The starting design is a nanobody that rests its CDR2 and CDR3 loops on a largely hydrophobic patch of HypC, a bacterial hydrogenase maturation protein.

Target: MCLAVPGEIISISGEDALTRTGQVRYGGSVREACLAFVPEAAVGDYILVHAGVAISVLQEDAAQRTFRALEDLK

Starting nanobody: QVQLVESGGGSVQAGGSLRLSCAASGRTSSLDSMAWFRQAPGKERENVAVILLELGPTYYAESVKGRFTISRDNAKNTVYLQMNSLKPEDTAVYYCAALEASDDPNFAEENFQYWGQGTQVTVSS

Folding the sequences together gives this model.
Amino acid sequence: MCLAVPGEIISISGEDALTRTGQVRYGGSVREACLAFVPEAAVGDYILVHAGVAISVLQEDAAQRTFRALEDLK
Amino acid sequence: QVQLVESGGGSVQAGGSLRLSCAASGRTSSLDSMAWFRQAPGKERENVAVILLELGPTYYAESVKGRFTISRDNAKNTVYLQMNSLKPEDTAVYYCAALEASDDPNFAEENFQYWGQGTQVTVSS
Repeated sequence: MCLAVPGEIISISGEDALTRTGQVRYGGSVREACLAFVPEAAVGDYILVHAGVAISVLQEDAAQRTFRALEDLK
Repeated sequence: QVQLVESGGGSVQAGGSLRLSCAASGRTSSLDSMAWFRQAPGKERENVAVILLELGPTYYAESVKGRFTISRDNAKNTVYLQMNSLKPEDTAVYYCAALEASDDPNFAEENFQYWGQGTQVTVSS
């Protein structure tokens, strides 16, 4: 079981709810993720991504703790 | 190869409930998600619900939110659709579908790789 990776939504594409996608920033890289399972998510939100699919929207303080931990690994 | 078998369809009065089951067999470890679709007479087939088998997130079409629940068993090779507060508009053939894991997942109907033969649900007023 892979861990979900946190990222920030920087843009959203697609009109169909089931096929909505977003460009998601993970520190220095951006990758596309499926947003169908987080219909409430908007640009600027932080999400957890597993295997290319966003599975939850992070609360603001949880996202900041996750990013701080990732920065400490540098 | 994966085979999908639906069961649990039938006739019910409006306001009633039914529970559909879809059993997957074969090389099921490759599956990432399973879904329910439905096709009413004279209409295009539409998605009803999707579940991600590993972690459990779900998606529902707006027309069924709050009334239908998709779930999976512990082995993650059988999914269920609990249908409550049924309306005549829910009358359709319900199909189970499955999608293998991919680097670039897409849940559009045409990307689902495995399909059951369907089970009829009829809701009378």

Residues are numbered sequentially along each chain, not by an antibody scheme. All structures and binding changes here are computed predictions, not experimental observations.

The binder's Val50, Leu52, Pro57, Tyr59 and Phe107 gather around the target's Phe37. Nearby, the binder's Leu55 lies against the target's His50 and Ile55, and its Asp104 sits close to the target's Glu32. This design is our first baseline, the best so far, and every mutant is built on and compared with the baseline of the moment.

## Positions 52, 58 and 106

What happens if we change the binder's leucine 52 to isoleucine, threonine 58 to tyrosine and asparagine 106 to phenylalanine? The mutant is a far poorer predicted binder and has no reliable pose. In the baseline, Leu52 lies against the target's Phe37 and Val53, while the other two only graze the surface. Altered branching or added bulk could be responsible.

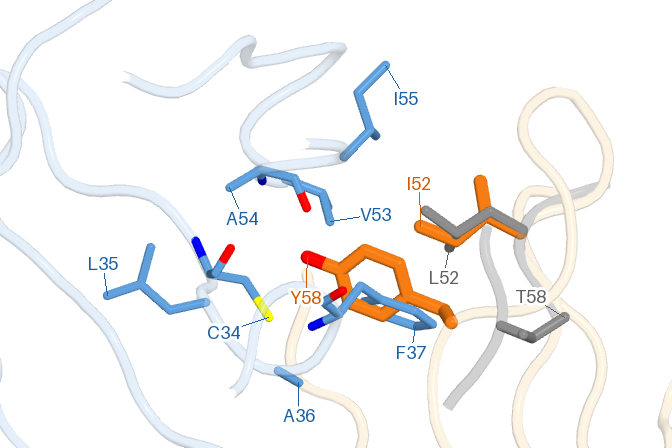
Threonine 58 to tyrosine and leucine 52 to isoleucine, overlaid on the baseline pose near the target's Phe37 and Val53, with old side chains gray, new ones orange and target residues blue. These views use one predicted model apiece and draw its polar contacts as dashes; some don't hold up in repeat predictions, and the text doesn't count them.

## Positions 57, 103 and 106

How about proline 57 to leucine, aspartate 103 to asparagine and asparagine 106 to lysine? This combination is expected to enhance affinity and becomes the baseline. Leu57 keeps the target's Ile55 but leaves Phe37, Asn103 brushes its Ala51 and Gly52, and Lys106 brushes its Glu32. Some packing by the binder's Leu52 and Leu55 is lost, so the gain may come from carrying less negative charge toward the acidic Glu32.

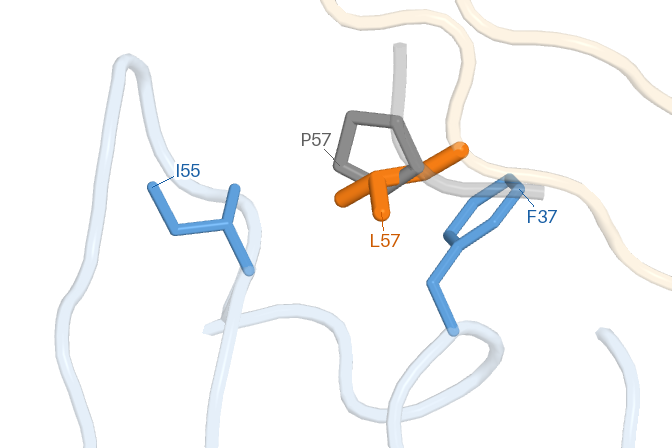
Proline 57 to leucine, beside the target's Phe37 and Ile55.

## Positions 52, 57 and 107

What follows from leucine 52 to serine, leucine 57 to aspartate and phenylalanine 107 to leucine? Predicted affinity falls sharply, and no convincing complex forms. The original side chains cover the target's Phe37, Ile55 and neighbors, a greasy surface that smaller or polar replacements probably cover badly.

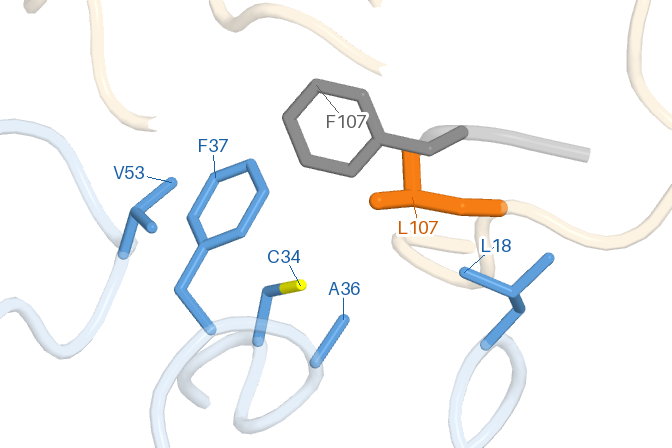
Phenylalanine 107 to leucine, among the target's Leu18, Cys34, Phe37 and Val53.

## Positions 59 and 105

Where do tyrosine 59 to methionine and proline 105 to valine take us? The pair is predicted to be strongly deleterious, leaving the pose uncertain. Tyr59 spans the target's Ala17, Leu18, Ala36 and Phe37, and Pro105 meets its Val53. Both replacements are hydrophobic, so the rings' shape or rigidity may be what is missed.

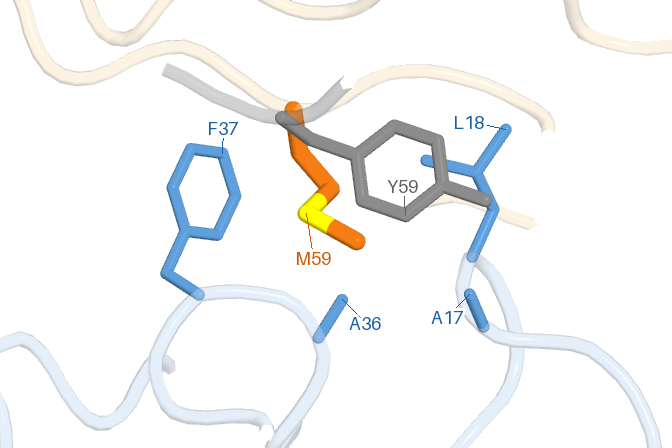
Tyrosine 59 to methionine, by the target's Ala17, Leu18, Ala36 and Phe37.

## Positions 55 and 103

What do leucine 55 to methionine and asparagine 103 to threonine do? They are expected to reduce affinity. Met55 still meets the target's Ile55, and Thr103 still skims its Ala51 and Gly52, so the contacts offer no explanation.

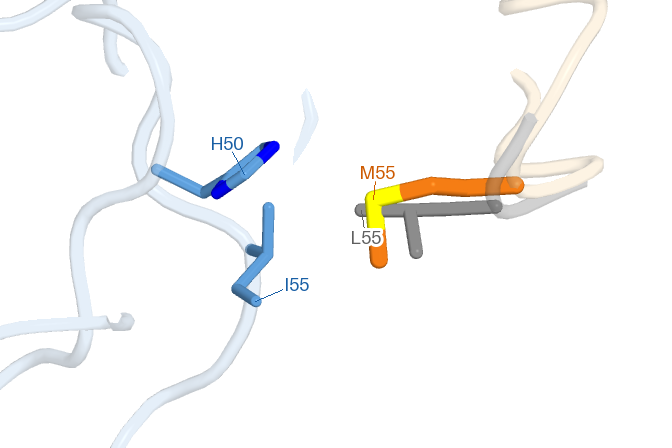
Leucine 55 to methionine, near the target's His50 and Ile55.

## Positions 32 and 104

Suppose we change aspartate 32 to leucine and aspartate 104 to asparagine: what then? We get a better predicted binder, and carry both changes forward. Asp104 faced the like charge of the target's Glu32, whereas neutral Asn104 packs against it and makes a hydrogen bond. The binder's Leu32 now lightly touches the target's Ala51 and Val53. Relief of repulsion is a plausible cause, though neither change is tested alone.

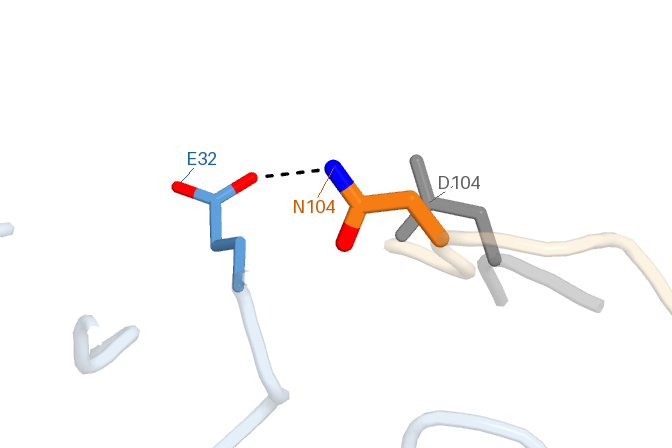
Aspartate 104 to asparagine, beside the target's Glu32.

## Positions 55, 57 and 59

How does the binder fare with leucine 55 to alanine, leucine 57 to phenylalanine and tyrosine 59 to phenylalanine? Its predicted affinity is greatly reduced. Ala55 no longer reaches the target's Ile55, and Phe57 keeps Ile55 but misses Phe37, which Leu57 touches in this baseline. Phe59 retains the tyrosine's packing partners, so suspicion falls more on the other two.

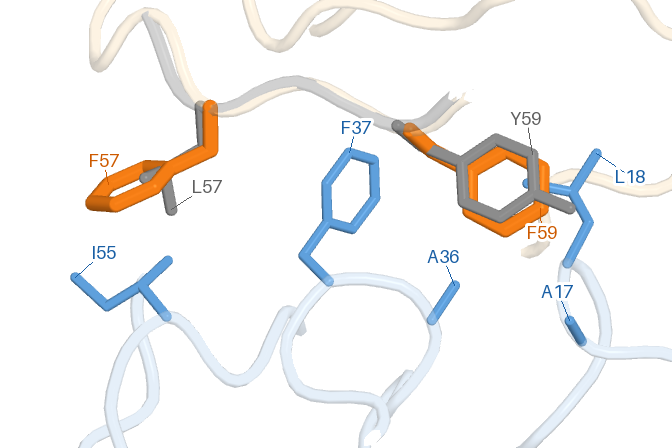
Tyrosine 59 and leucine 57 each to phenylalanine, near the target's Leu18, Phe37 and Ile55.

## Positions 55, 59 and 107

What of leucine 55 to lysine, tyrosine 59 to isoleucine and phenylalanine 107 to alanine? These are predicted to be highly deleterious, and the binder finds no dependable placement. Two rings that share the target's Leu18 and Phe37 vanish, while a charge replaces the leucine against its Ile55. Any of the three could contribute.

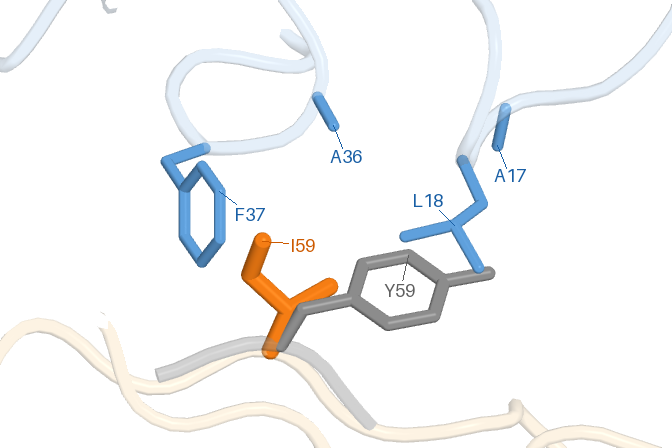
Tyrosine 59 to isoleucine, overlaid on the baseline pose by the target's Leu18 and Phe37.

## Positions 59 and 107

What would tyrosine 59 to lysine with phenylalanine 107 to arginine give? The result is a much poorer predicted binder without a trustworthy pose. Both newcomers are long, but covering the target's Leu18 and Phe37 would probably mean stripping water from their charged tips.

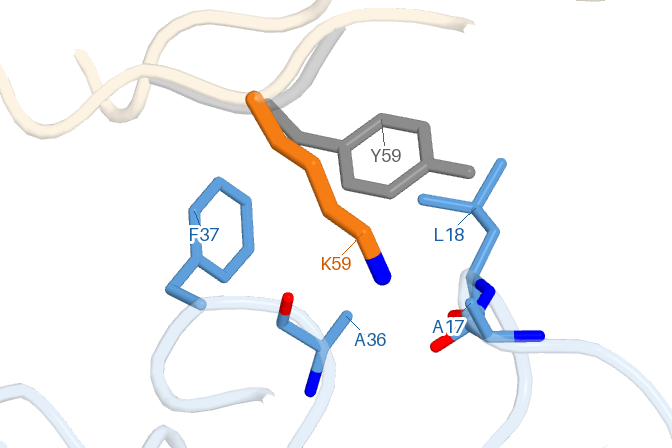
Tyrosine 59 to lysine, overlaid on the baseline pose by the target's Ala17, Leu18 and Phe37.

## Positions 59 and 105 again

And tyrosine 59 to serine with proline 105 to alanine? This mutant is expected to reduce affinity. Ser59 hydrogen-bonds to the backbone of the target's Ala36 and still touches Phe37, but abandons Ala17 and Leu18. Ala105 trades packing on the target's Gly52 for a backbone hydrogen bond with Ala51, and the binder's Asn104 lets go of Glu32. The new bonds apparently fail to repay the losses.

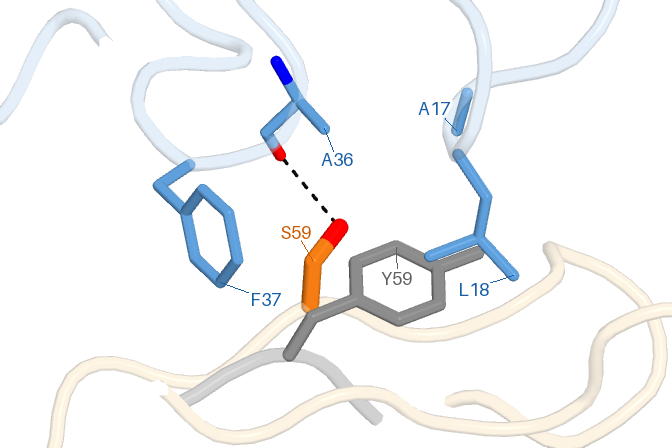
Tyrosine 59 to serine, near the target's Ala36 and Phe37.

## Positions 32 and 50

What comes of changing both leucine 32 and valine 50 to alanine? A large drop in affinity is predicted, with no clear binding pose. Val50 presses on the target's Phe37, while Leu32 only skims its Ala51 and Val53. Trimming them may leave gaps or unsettle the binder's loops.

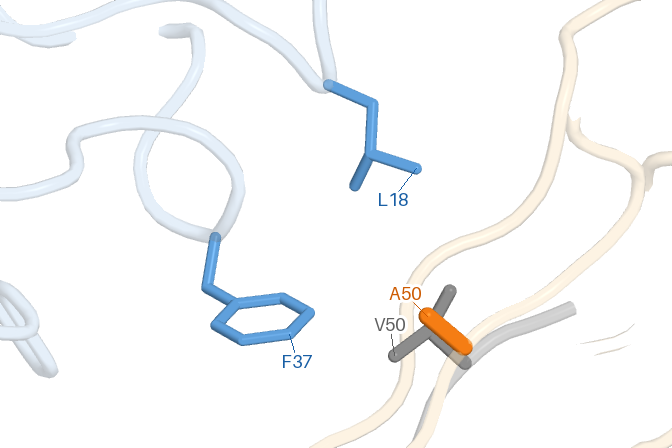
Valine 50 to alanine, near the target's Leu18 and Phe37.

## Positions 32, 55 and 57

How do leucine 32 to aspartate, leucine 55 to histidine and leucine 57 to phenylalanine compare with the baseline? They make a far poorer predicted binder. His55 gains a hydrogen bond to the target's His50 but leaves Ile55, Phe57 again misses Phe37, and Asp32 has no lasting contact. One polar bond seems a weak substitute for hydrophobic cover.

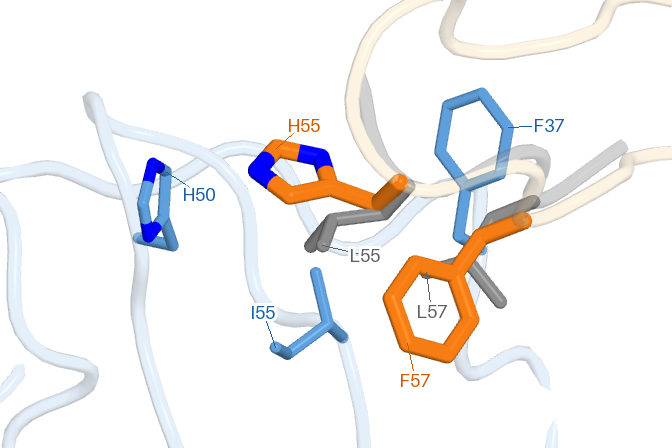
Leucine 55 to histidine and leucine 57 to phenylalanine, by the target's Phe37, His50 and Ile55.

## Positions 32, 59 and 107

What is the effect of leucine 32 to glutamine, tyrosine 59 to tryptophan and phenylalanine 107 to leucine? Together they are expected to reduce affinity greatly. Gln32 and Leu107 both fall short of the target's Val53, and Trp59 loses its Ala17. The binder's Val50 and Leu55 also lose their packing, which suggests a disturbed fit across the patch.

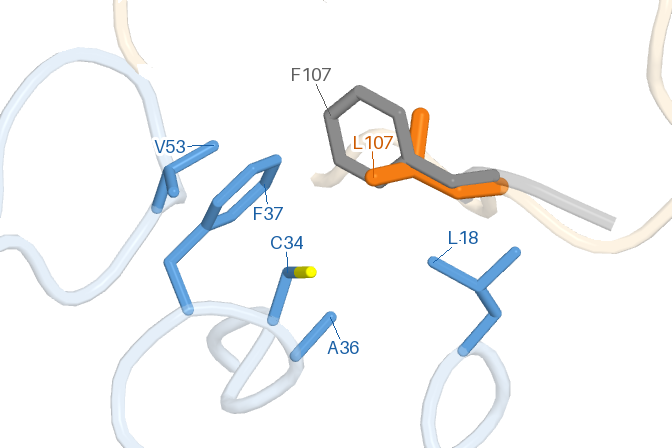
Phenylalanine 107 to leucine, with the target's Leu18, Cys34, Phe37 and Val53.

## Positions 101 and 108

What if alanine 101 goes to tyrosine and alanine 108 to glycine? The pair is predicted to be beneficial, and joins the baseline. Tyr101 reaches the target's Ala51, where alanine made no steady contact. Gly108 only grazes the target's Leu18 and Thr19, but its flexibility may help the loop settle: the binder's Phe107 gains a backbone hydrogen bond with Leu18, and Lys106 gains packing against Thr19. The improvement comes despite losing Asn104's hydrogen bond and Lys106's salt bridge to the target's Glu32.

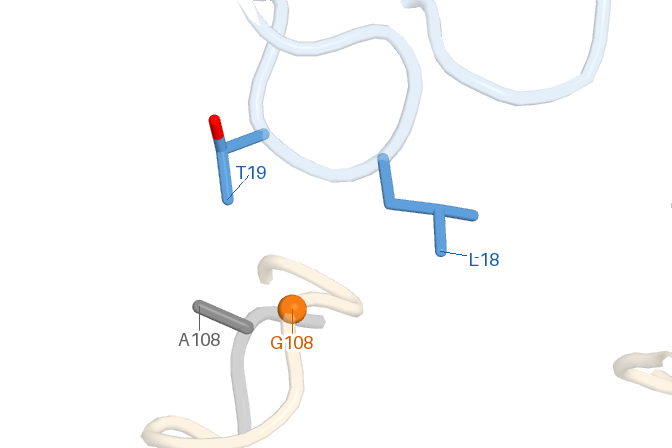
Alanine 108 to glycine, beside the target's Leu18 and Thr19.

## Positions 50 and 107

What should we expect from valine 50 to alanine with phenylalanine 107 to tryptophan? Predicted affinity drops steeply. Both positions keep their packing partners, but Trp107 lacks the backbone bond to the target's Leu18, and the binder's Leu52 and Leu55 lose the target's Val53 and His50, respectively. The polar links to Glu32 return, so they are evidently not enough.

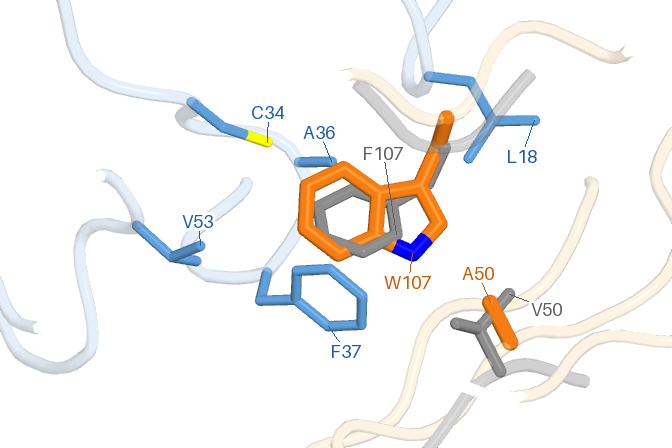
Phenylalanine 107 to tryptophan and valine 50 to alanine, near the target's Leu18, Phe37 and Val53.

## Positions 52 and 107

How do leucine 52 to glycine and phenylalanine 107 to tyrosine play out? They are predicted to be severely deleterious, and the pose becomes doubtful. Both original residues lie against the target's Phe37 and Val53. Glycine removes a whole side chain there, and tyrosine brings a hydroxyl into nonpolar surroundings, either of which could be costly.

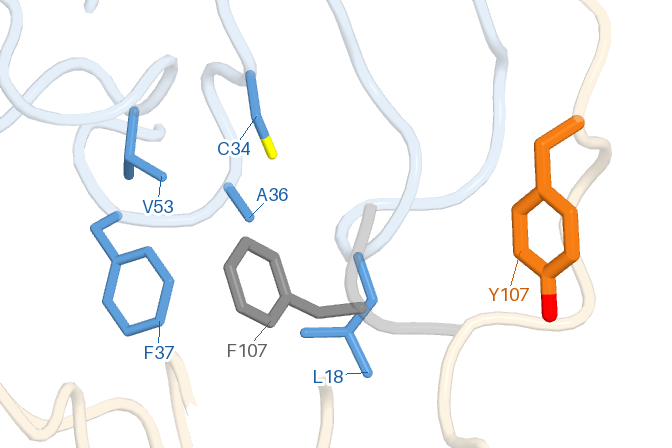
Phenylalanine 107 to tyrosine, overlaid on the baseline pose among the target's Leu18, Cys34, Phe37 and Val53.

## Positions 54, 59 and 105

What about glutamate 54 to histidine, tyrosine 59 to isoleucine and proline 105 to methionine? This is a much poorer predicted binder, with no credible placement. It replaces Glu54, which hydrogen-bonds to the target's His50, along with the rings resting on the target's Phe37 and Gly52. We cannot apportion the loss.

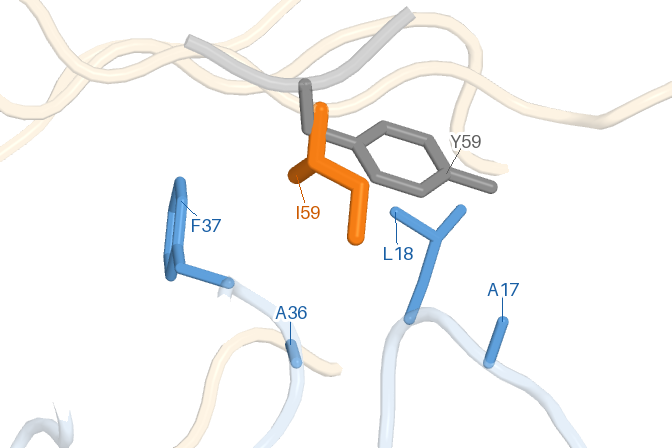
Tyrosine 59 to isoleucine, near the target's Ala17, Leu18 and Phe37.

## Positions 57 and 104

What results from leucine 57 to aspartate and asparagine 104 to glutamate? The changes are expected to reduce affinity substantially. Asp57 touches the target's Phe37 as well as Ile55, but sets a charge against nonpolar side chains. Glu104 brings negative charge back beside the target's Glu32, and the binder's Glu54 loses its bond to His50. Chemical mismatch probably outweighs the added contact.

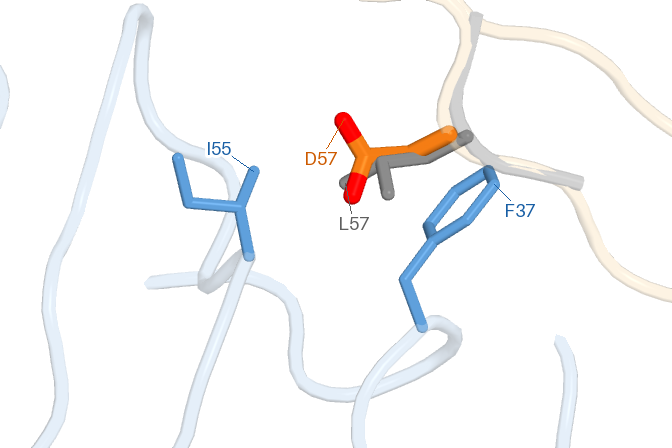
Leucine 57 to aspartate, beside the target's Phe37 and Ile55.

## What the target wants

The best design is the mutant that introduces Tyr101 and Gly108, and it also carries Leu32, Leu57, Asn103, Asn104 and Lys106. It is a far better predicted binder than the starting design, with a confidently modelled interface.

Final nanobody: QVQLVESGGGSVQAGGSLRLSCAASGRTSSLLSMAWFRQAPGKERENVAVILLELGLTYYAESVKGRFTISRDNAKNTVYLQMNSLKPEDTAVYYCAALEYSNNPKFGEENFQYWGQGTQVTVSS

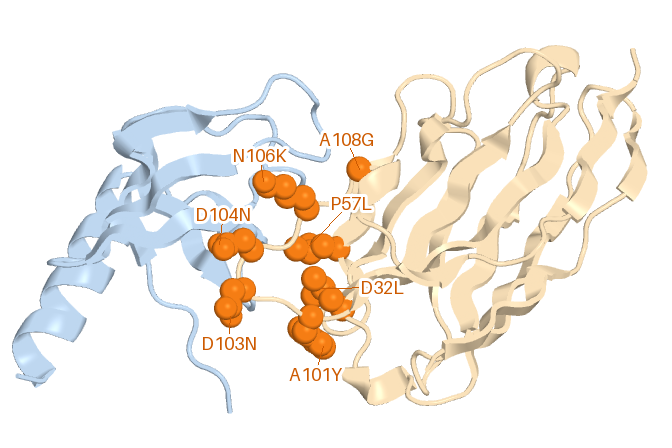
The final complex, with the target pale blue, the binder pale orange and side chains that differ from the start as orange spheres.

The predictions favor close hydrophobic cover of the target's Leu18, Phe37, Val53 and Ile55. The binder supplies it with tyrosine at 59, phenylalanine at 107, valine at 50 and leucines at 52, 55 and 57. Every mutant that replaces Tyr59 or Phe107 fares worse, even with another aromatic, although each carries other changes too.

Around this core, the favored arrangement has the binder's Tyr101 and Pro105 against the target's Ala51 and Gly52, Glu54 bonded to its His50, and a neutral Asn104 by its Glu32. The binder's Lys106 lies along the target's Thr19 and Thr21, and a glycine at 108 sits next to Phe107's backbone bond with Leu18.

The predictions argue against shrinking the core side chains, placing charges on the hydrophobic patch, pointing an acid at the target's Glu32, and trading nonpolar packing for an isolated hydrogen bond.